# Editing a nanobody against a SPOR domain-containing protein

The target was a SPOR domain-containing protein from Nostocales.

Target sequence: MLNRQTKTYRTVLAPWAVVRWVSPTERIVIGRFRSRSDADGHLAVLQRLTPEADLRVIVDMEQD

Starting nanobody, numbered sequentially along the chain: EVQLVESGGGLVQPGRSLTLSCAASGFTVSDYFMGWYRQAPGKQRELVAAITDDKSDAADSVKGRFTISRDNAKNSIYLQMNSLRPEDTALYYCARLRFRPSDPPNVWGQGTQVTVSS

The predicted pose of the binder on its target:
């Protein structure tokens, strides 16, 4: 956190993420997007294929 | 060595059809979420269609016109594109998608160009 926080001031090129929560404490990043609209479109397809999955769009300023 | 190789792109007139192919090696396509993406100049790569198990769906922008399918014997996925429009012009990529925590990172092909123009 401390070392990573000093780097979060950099411009994040794709701050919108589609994530899947696989348990209350575990998530995986499915994809990262420059716009909310692109993230929403991606989520819509995946959610129709996996109605039971917990999929969300979030703002994630950390970029791996 | 995991590899995805797309083929079938080309120049076509509006209203025509194309079938894209994606041959996979180094893994079994039926074990993973597989998808077709496209990237037009100046735009971000967008999901066009995805298939997992025996279910498939396409993005709203192409639904009713594009269909993804899988042939397990050939370890391949396909994108049938009907009623092509100039706005479908893009570089089309096949992808193996991470969806489960145990899945490895996403894998991309090099892409095949589709150009729809009169």
């Amino acid at each position: 956190m401390l070392n990573r926080q000093t780097k979060t001031y950099r411009t994040v090129l794709a701050p919108w993420a589609v994530v899947r929560w696989v348990s209350p404490t575990e998530r995986i990043v499915i994809g990262r997007f420059r716009s909310r609209s692109d993230a929403d479109g991606h989520l819509a397809v995946l959610q129709r294929l996996t109605p039971e999955a917990d999929l969300r769009v979030i703002v994630d300023m950390e970029q791996d | 060595e995991v590899q995805l190789v797309e083929s079938g792109g080309g120049l076509v007139q509006p209203g025509r059809s194309l079938t894209l192919s994606c041959a996979a090696s180094g893994f079994t396509v039926s074990d993973y979420f597989m998808g077709w993406y496209r990237q037009a100049p100046g735009k971000q790569r967008e999901l066009v269609a995805a298939i997992t198990d025996d279910k498939s769906d396409a993005a709203d922008s192409v639904k009713g016109r594009f269909t993804i399918s899988r042939d397990n014997a050939k370890n391949s996925i396909y994108l049938q594109m009907n009623s092509l429009r100039p706005e479908d012009t893009a570089l089309y990529y096949c992808a193996r998608l991470r969806f489960r925590p145990s899945d490895p990172p996403n894998v991309w092909g090099q892409g095949t160009q589709v150009t729809v123009s009169s």

All structures and changes in binding were computed, not measured.

## S to A at position 56, N to S at position 106

Binder S56 grazed target L49, and binder N106 grazed target I30. With both replaced, predicted affinity fell sharply. No reliable pose emerged, which such slight contacts did not explain. The starting design remained the running best.

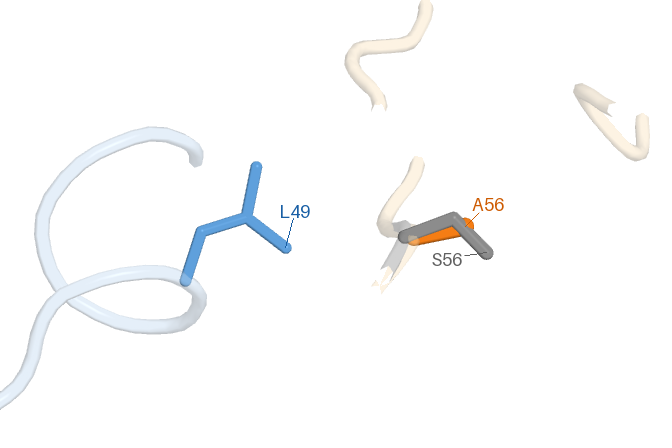
S to A at position 56 on the earlier pose, with the old side chain gray, the new one orange and target L49 blue. Here and below, any dashes link polar atoms that lie close in one sampled model; only those that persist from model to model count as bonds in the text.

## F to L at position 33, N to W at position 106

Binder F33 rested against target L46, L49 and T50, while N106 skimmed target I30. This design ranked about level with the running best and was set aside. L33 only brushed target L46 and L49, whereas W106 lay against I30 and hydrogen-bonded to its backbone. A loss and a gain may have cancelled.

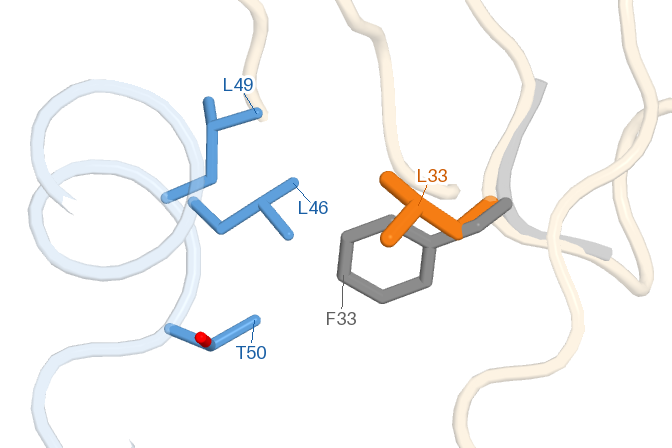
F to L at position 33, beside target L46, L49 and T50.

## F to Q at position 99, P to W at position 101

In the binder's CDR3 loop, F99 nestled among target R20, I30, T50, A53 and L55, its backbone hydrogen-bonded to R20. Binder P101 met target V22, E26 and I28. The design ranked far lower and could not be placed confidently. Polar glutamine may have suited the largely hydrophobic patch poorly, or tryptophan may have been too bulky.

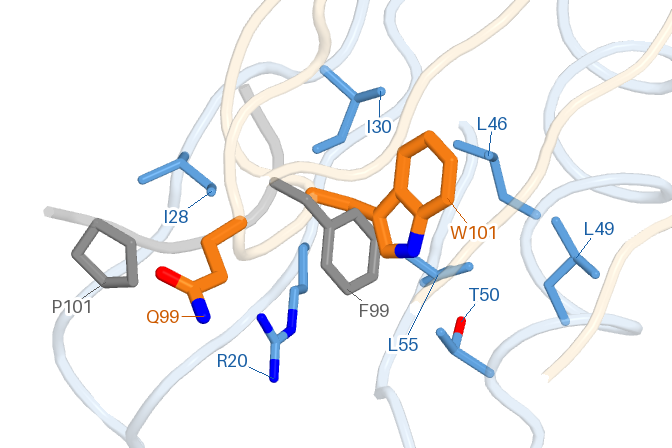
F to Q at position 99 and P to W at position 101 on the earlier pose, near target R20, I28 and I30.

## A to G at position 50, R to L at position 100

Binder A50 lightly touched target V45 and L49, as R100 did target R20 and I28. The edits were expected to reduce affinity greatly, and the pose was uncertain. Neither original residue made much contact, so altered loop shape was one possible cause.

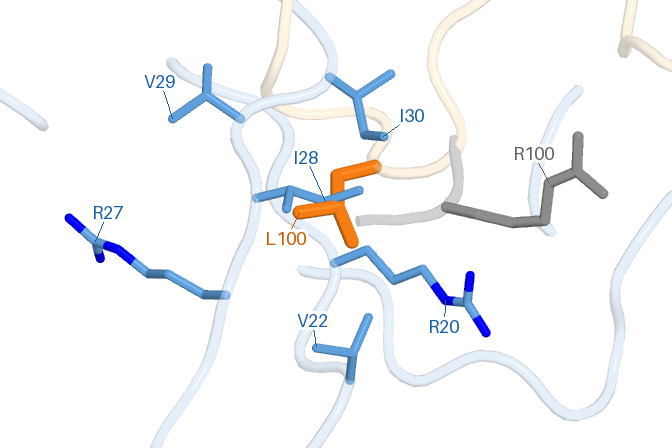
R to L at position 100 on the earlier pose, near target R20, V22 and I28.

## F to V at position 33, D to S at position 57

Binder F33 contacted target L46, L49 and T50. Binder D57 lay against R48 and L49 of the target helix, forming a salt bridge with R48. Predicted affinity dropped steeply, leaving no dependable pose. Shrinking both residues may have removed too much contact with the helix.

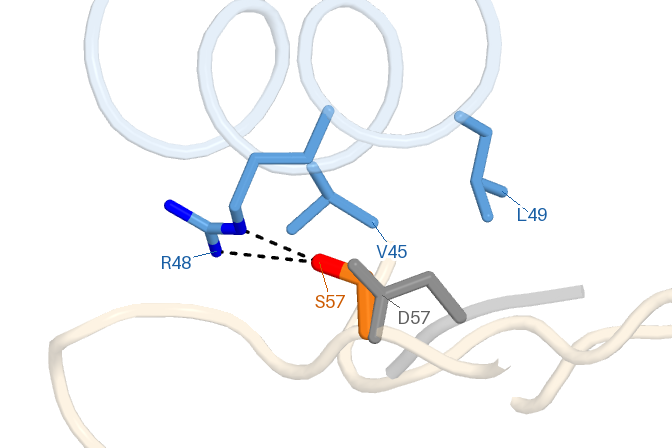
D to S at position 57, beside target V45, R48 and L49.

## D to A at position 57

This edit removed the binder charge paired with target R48, next to L49. Predicted affinity rose, and the design became the running best.

A57 lost the salt bridge but sat against target V45 as well as R48 and L49. Binder L47 and F99 gained packing against target L46, while binder F33 lost its packing there and K55 eased away from target L49. A small nonpolar side chain probably let the helix settle more favorably, outweighing a salt bridge whose charges were costly to strip of water.

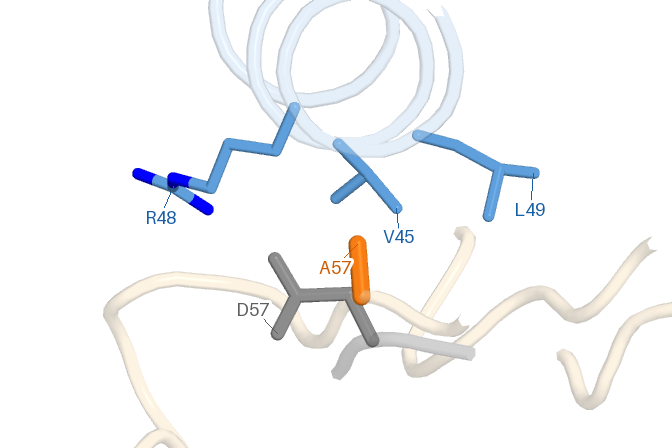
D to A at position 57, beside target V45, R48 and L49.

## A to I at position 58, F to Q at position 99

The backbone of binder A58 hydrogen-bonded to target R48, and F99 occupied its patch, now including target L46. The design ranked far below the running best, without a trustworthy pose. This second setback with Q99 cast suspicion on glutamine, though neither design isolated it.

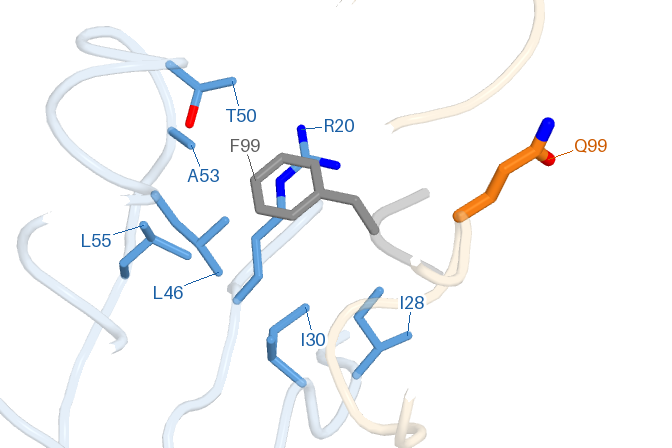
F to Q at position 99 on the earlier pose, among target R20, I30, L46 and L55.

## P to Y at position 101

Binder P101 leaned on the target strand residues V22 and I28. Tyrosine was expected to reduce affinity. It reached the same residues, so contacts alone offered no explanation. Proline's rigid ring may have helped shape CDR3.

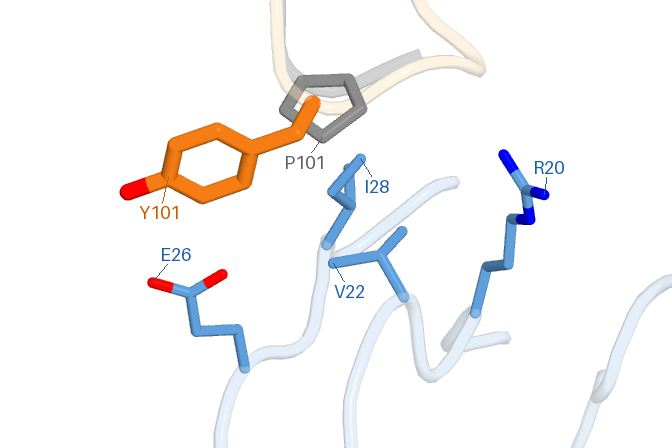
P to Y at position 101, beside target V22 and I28.

## S to T at position 56, A to Y at position 58

In CDR2, binder S56 brushed target L49, and A58 bonded through its backbone to target R48. The pair ranked higher and joined A57 in the running best. Both contacts persisted unchanged. The larger side chains might have steadied the loop, but neither edit could be credited alone.

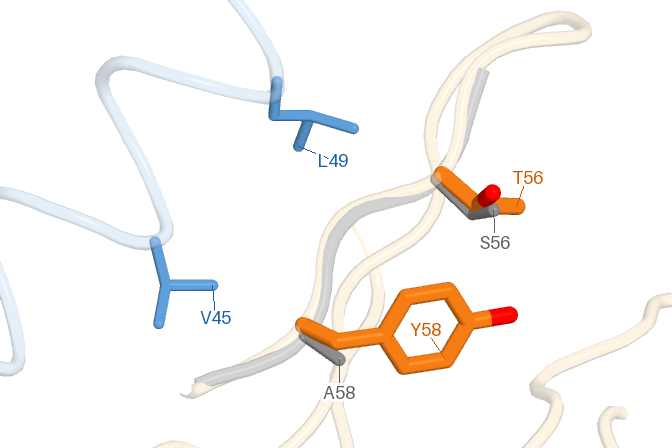
S to T at position 56 and A to Y at position 58, with target V45 and L49.

## T to I at position 52, F to Y at position 99

Binder T52 pressed against target L49, while F99 sat among target I30, L46, L55 and their neighbors. A large fall in predicted affinity followed, with no convincing placement. Tyrosine's added hydroxyl may have been hard to bury, although I52 could also have contributed.

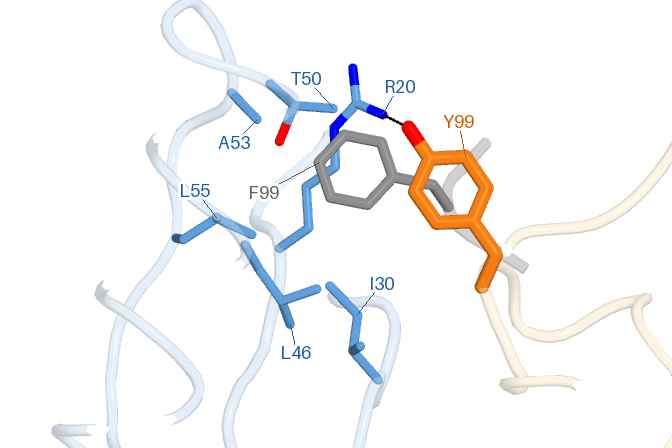
F to Y at position 99, among target R20, I30, L46 and L55.

## A to L at position 50, F to G at position 99

Binder A50 just reached target V45 and L49, and F99 spanned the hydrophobic patch. This design ranked much lower, its pose unresolved. Glycine presumably left the patch uncovered, and leucine may have crowded the helix.

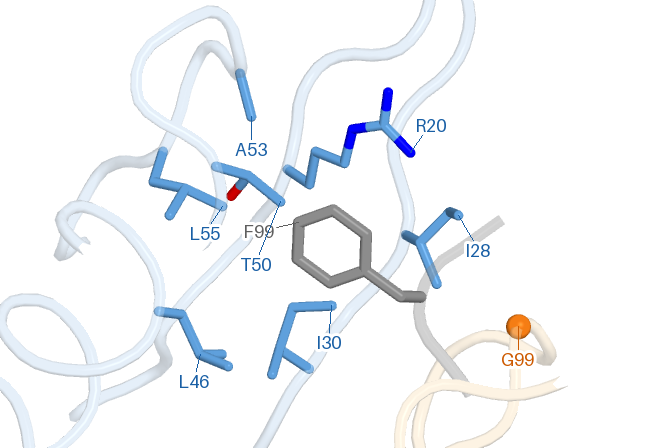
F to G at position 99 on the earlier pose, among target I30, L46 and L55.

## K to R at position 55

Binder K55 made glancing contact with target L49 and E52. Predicted affinity was essentially unchanged, so lysine stayed. R55 formed a salt bridge with target E52, but competition from water may have left it little net value.

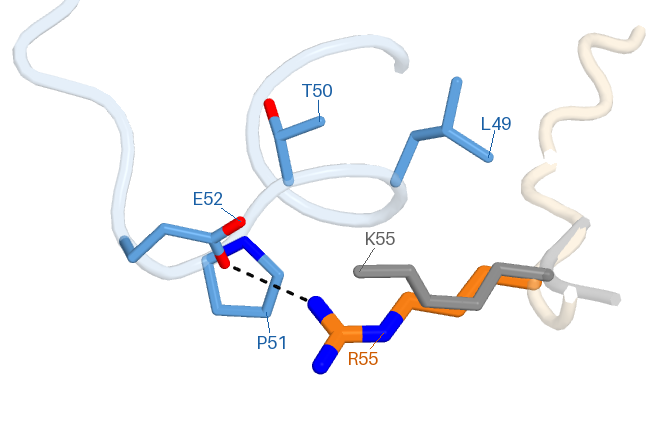
K to R at position 55, near target L49 and E52.

## I to F at position 51, F to L at position 99

Binder I51 scarcely met target L49, in contrast to F99 with its broad contact around target I30 and L46. The edits were expected to reduce affinity severely and gave no reliable pose. Leucine is hydrophobic too, so the ring's shape may have mattered, or F51 may have disturbed the nanobody's own packing.

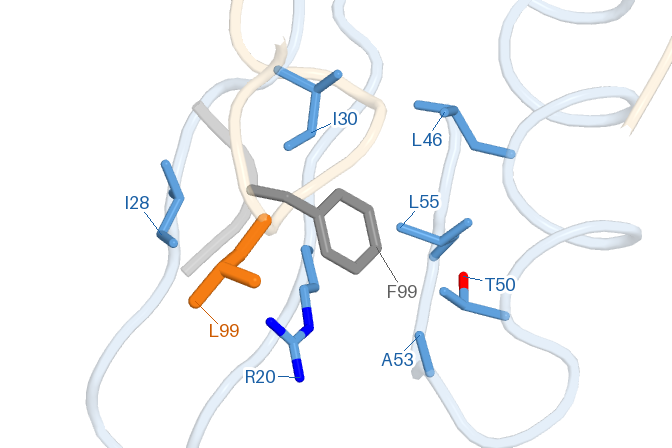
F to L at position 99 on the earlier pose, among target I30, L46 and L55.

## N to Y at position 106

Binder N106, in CDR3, only skimmed target I30. With tyrosine there, the design ranked lower. Y106 hydrogen-bonded to the I30 backbone, as W106 had, but binder Y37 lost its hydrogen bond to target H42. That loss may have outweighed the gain.

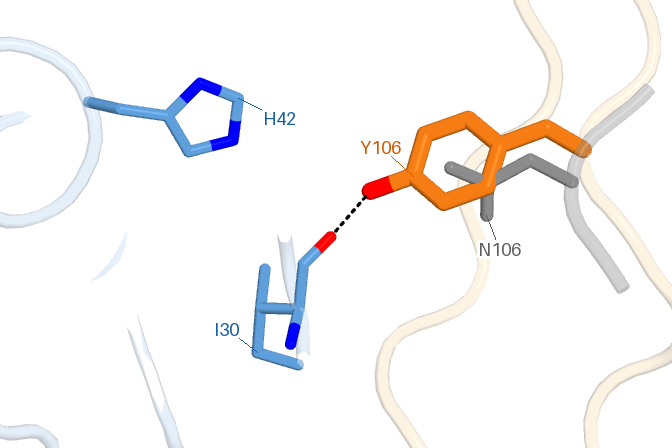
N to Y at position 106, with target I30 and H42.

## T to K at position 52, R to K at position 98

Binder T52 rested on target L49, and R98 on target I28. Together the edits were expected to enhance affinity, and both entered the running best. K98 kept the contact with I28, while K52 only grazed L49. These contacts did not explain the gain or reveal which edit drove it.

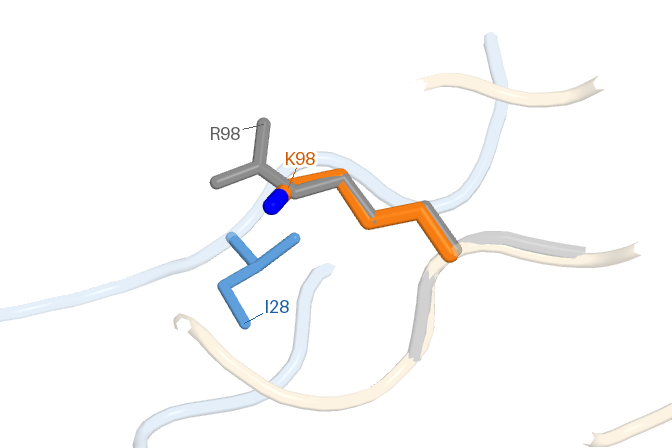
R to K at position 98, beside target I28.

## T to H at position 56

Binder T56 lightly touched target L49. Predicted affinity held about steady, and threonine was retained. Histidine made similarly faint contact, suggesting that its ring found little more to engage.

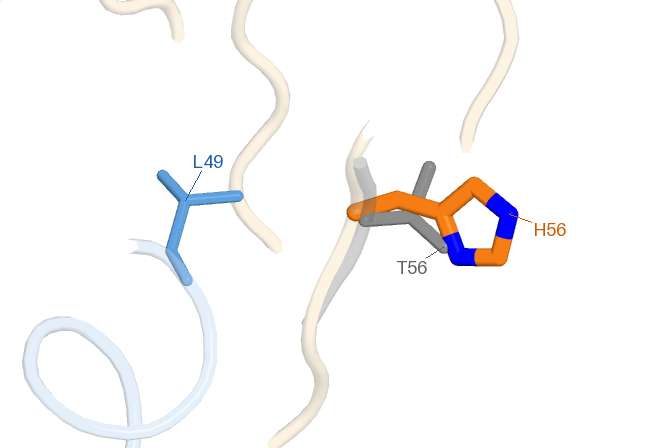
T to H at position 56, beside target L49.

## The overall best design

The best design carried K52, T56, A57, Y58 and K98. It ranked far higher than the start, with moderate confidence in its predicted interface.

Final sequence: EVQLVESGGGLVQPGRSLTLSCAASGFTVSDYFMGWYRQAPGKQRELVAAIKDDKTAYADSVKGRFTISRDNAKNSIYLQMNSLRPEDTALYYCARLKFRPSDPPNVWGQGTQVTVSS

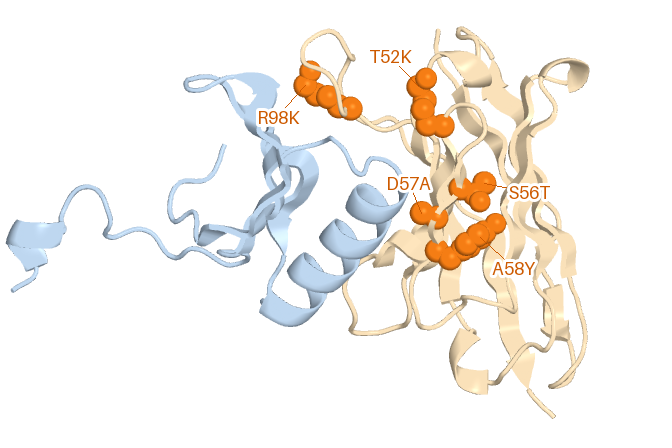
The final complex, with the target pale blue, the binder pale orange and the changed side chains as orange spheres.

## What this target wants from a binder

The predictions favored nonpolar contact with the target helix at V45, L46 and L49, supplied by binder F33, L47 and a small alanine at position 57, the only edit that helped when made alone. In CDR3, they favored phenylalanine at 99 for the hydrophobic patch and proline at 101 against target V22 and I28.

Polar contacts persisted around these, from binder Y37 to target H42, binder Q44 to the backbone of target R32 and R34, and binder D60 and the Y58 backbone to target R48. Binder T56 with Y58, and K52 with K98, were favored as pairs.

The predictions argued against tyrosine at 101 or 106, and against replacing F99, although every replacement there came with another edit. They also gave little reason to pursue extra salt bridges or hydrogen bonds for their own sake.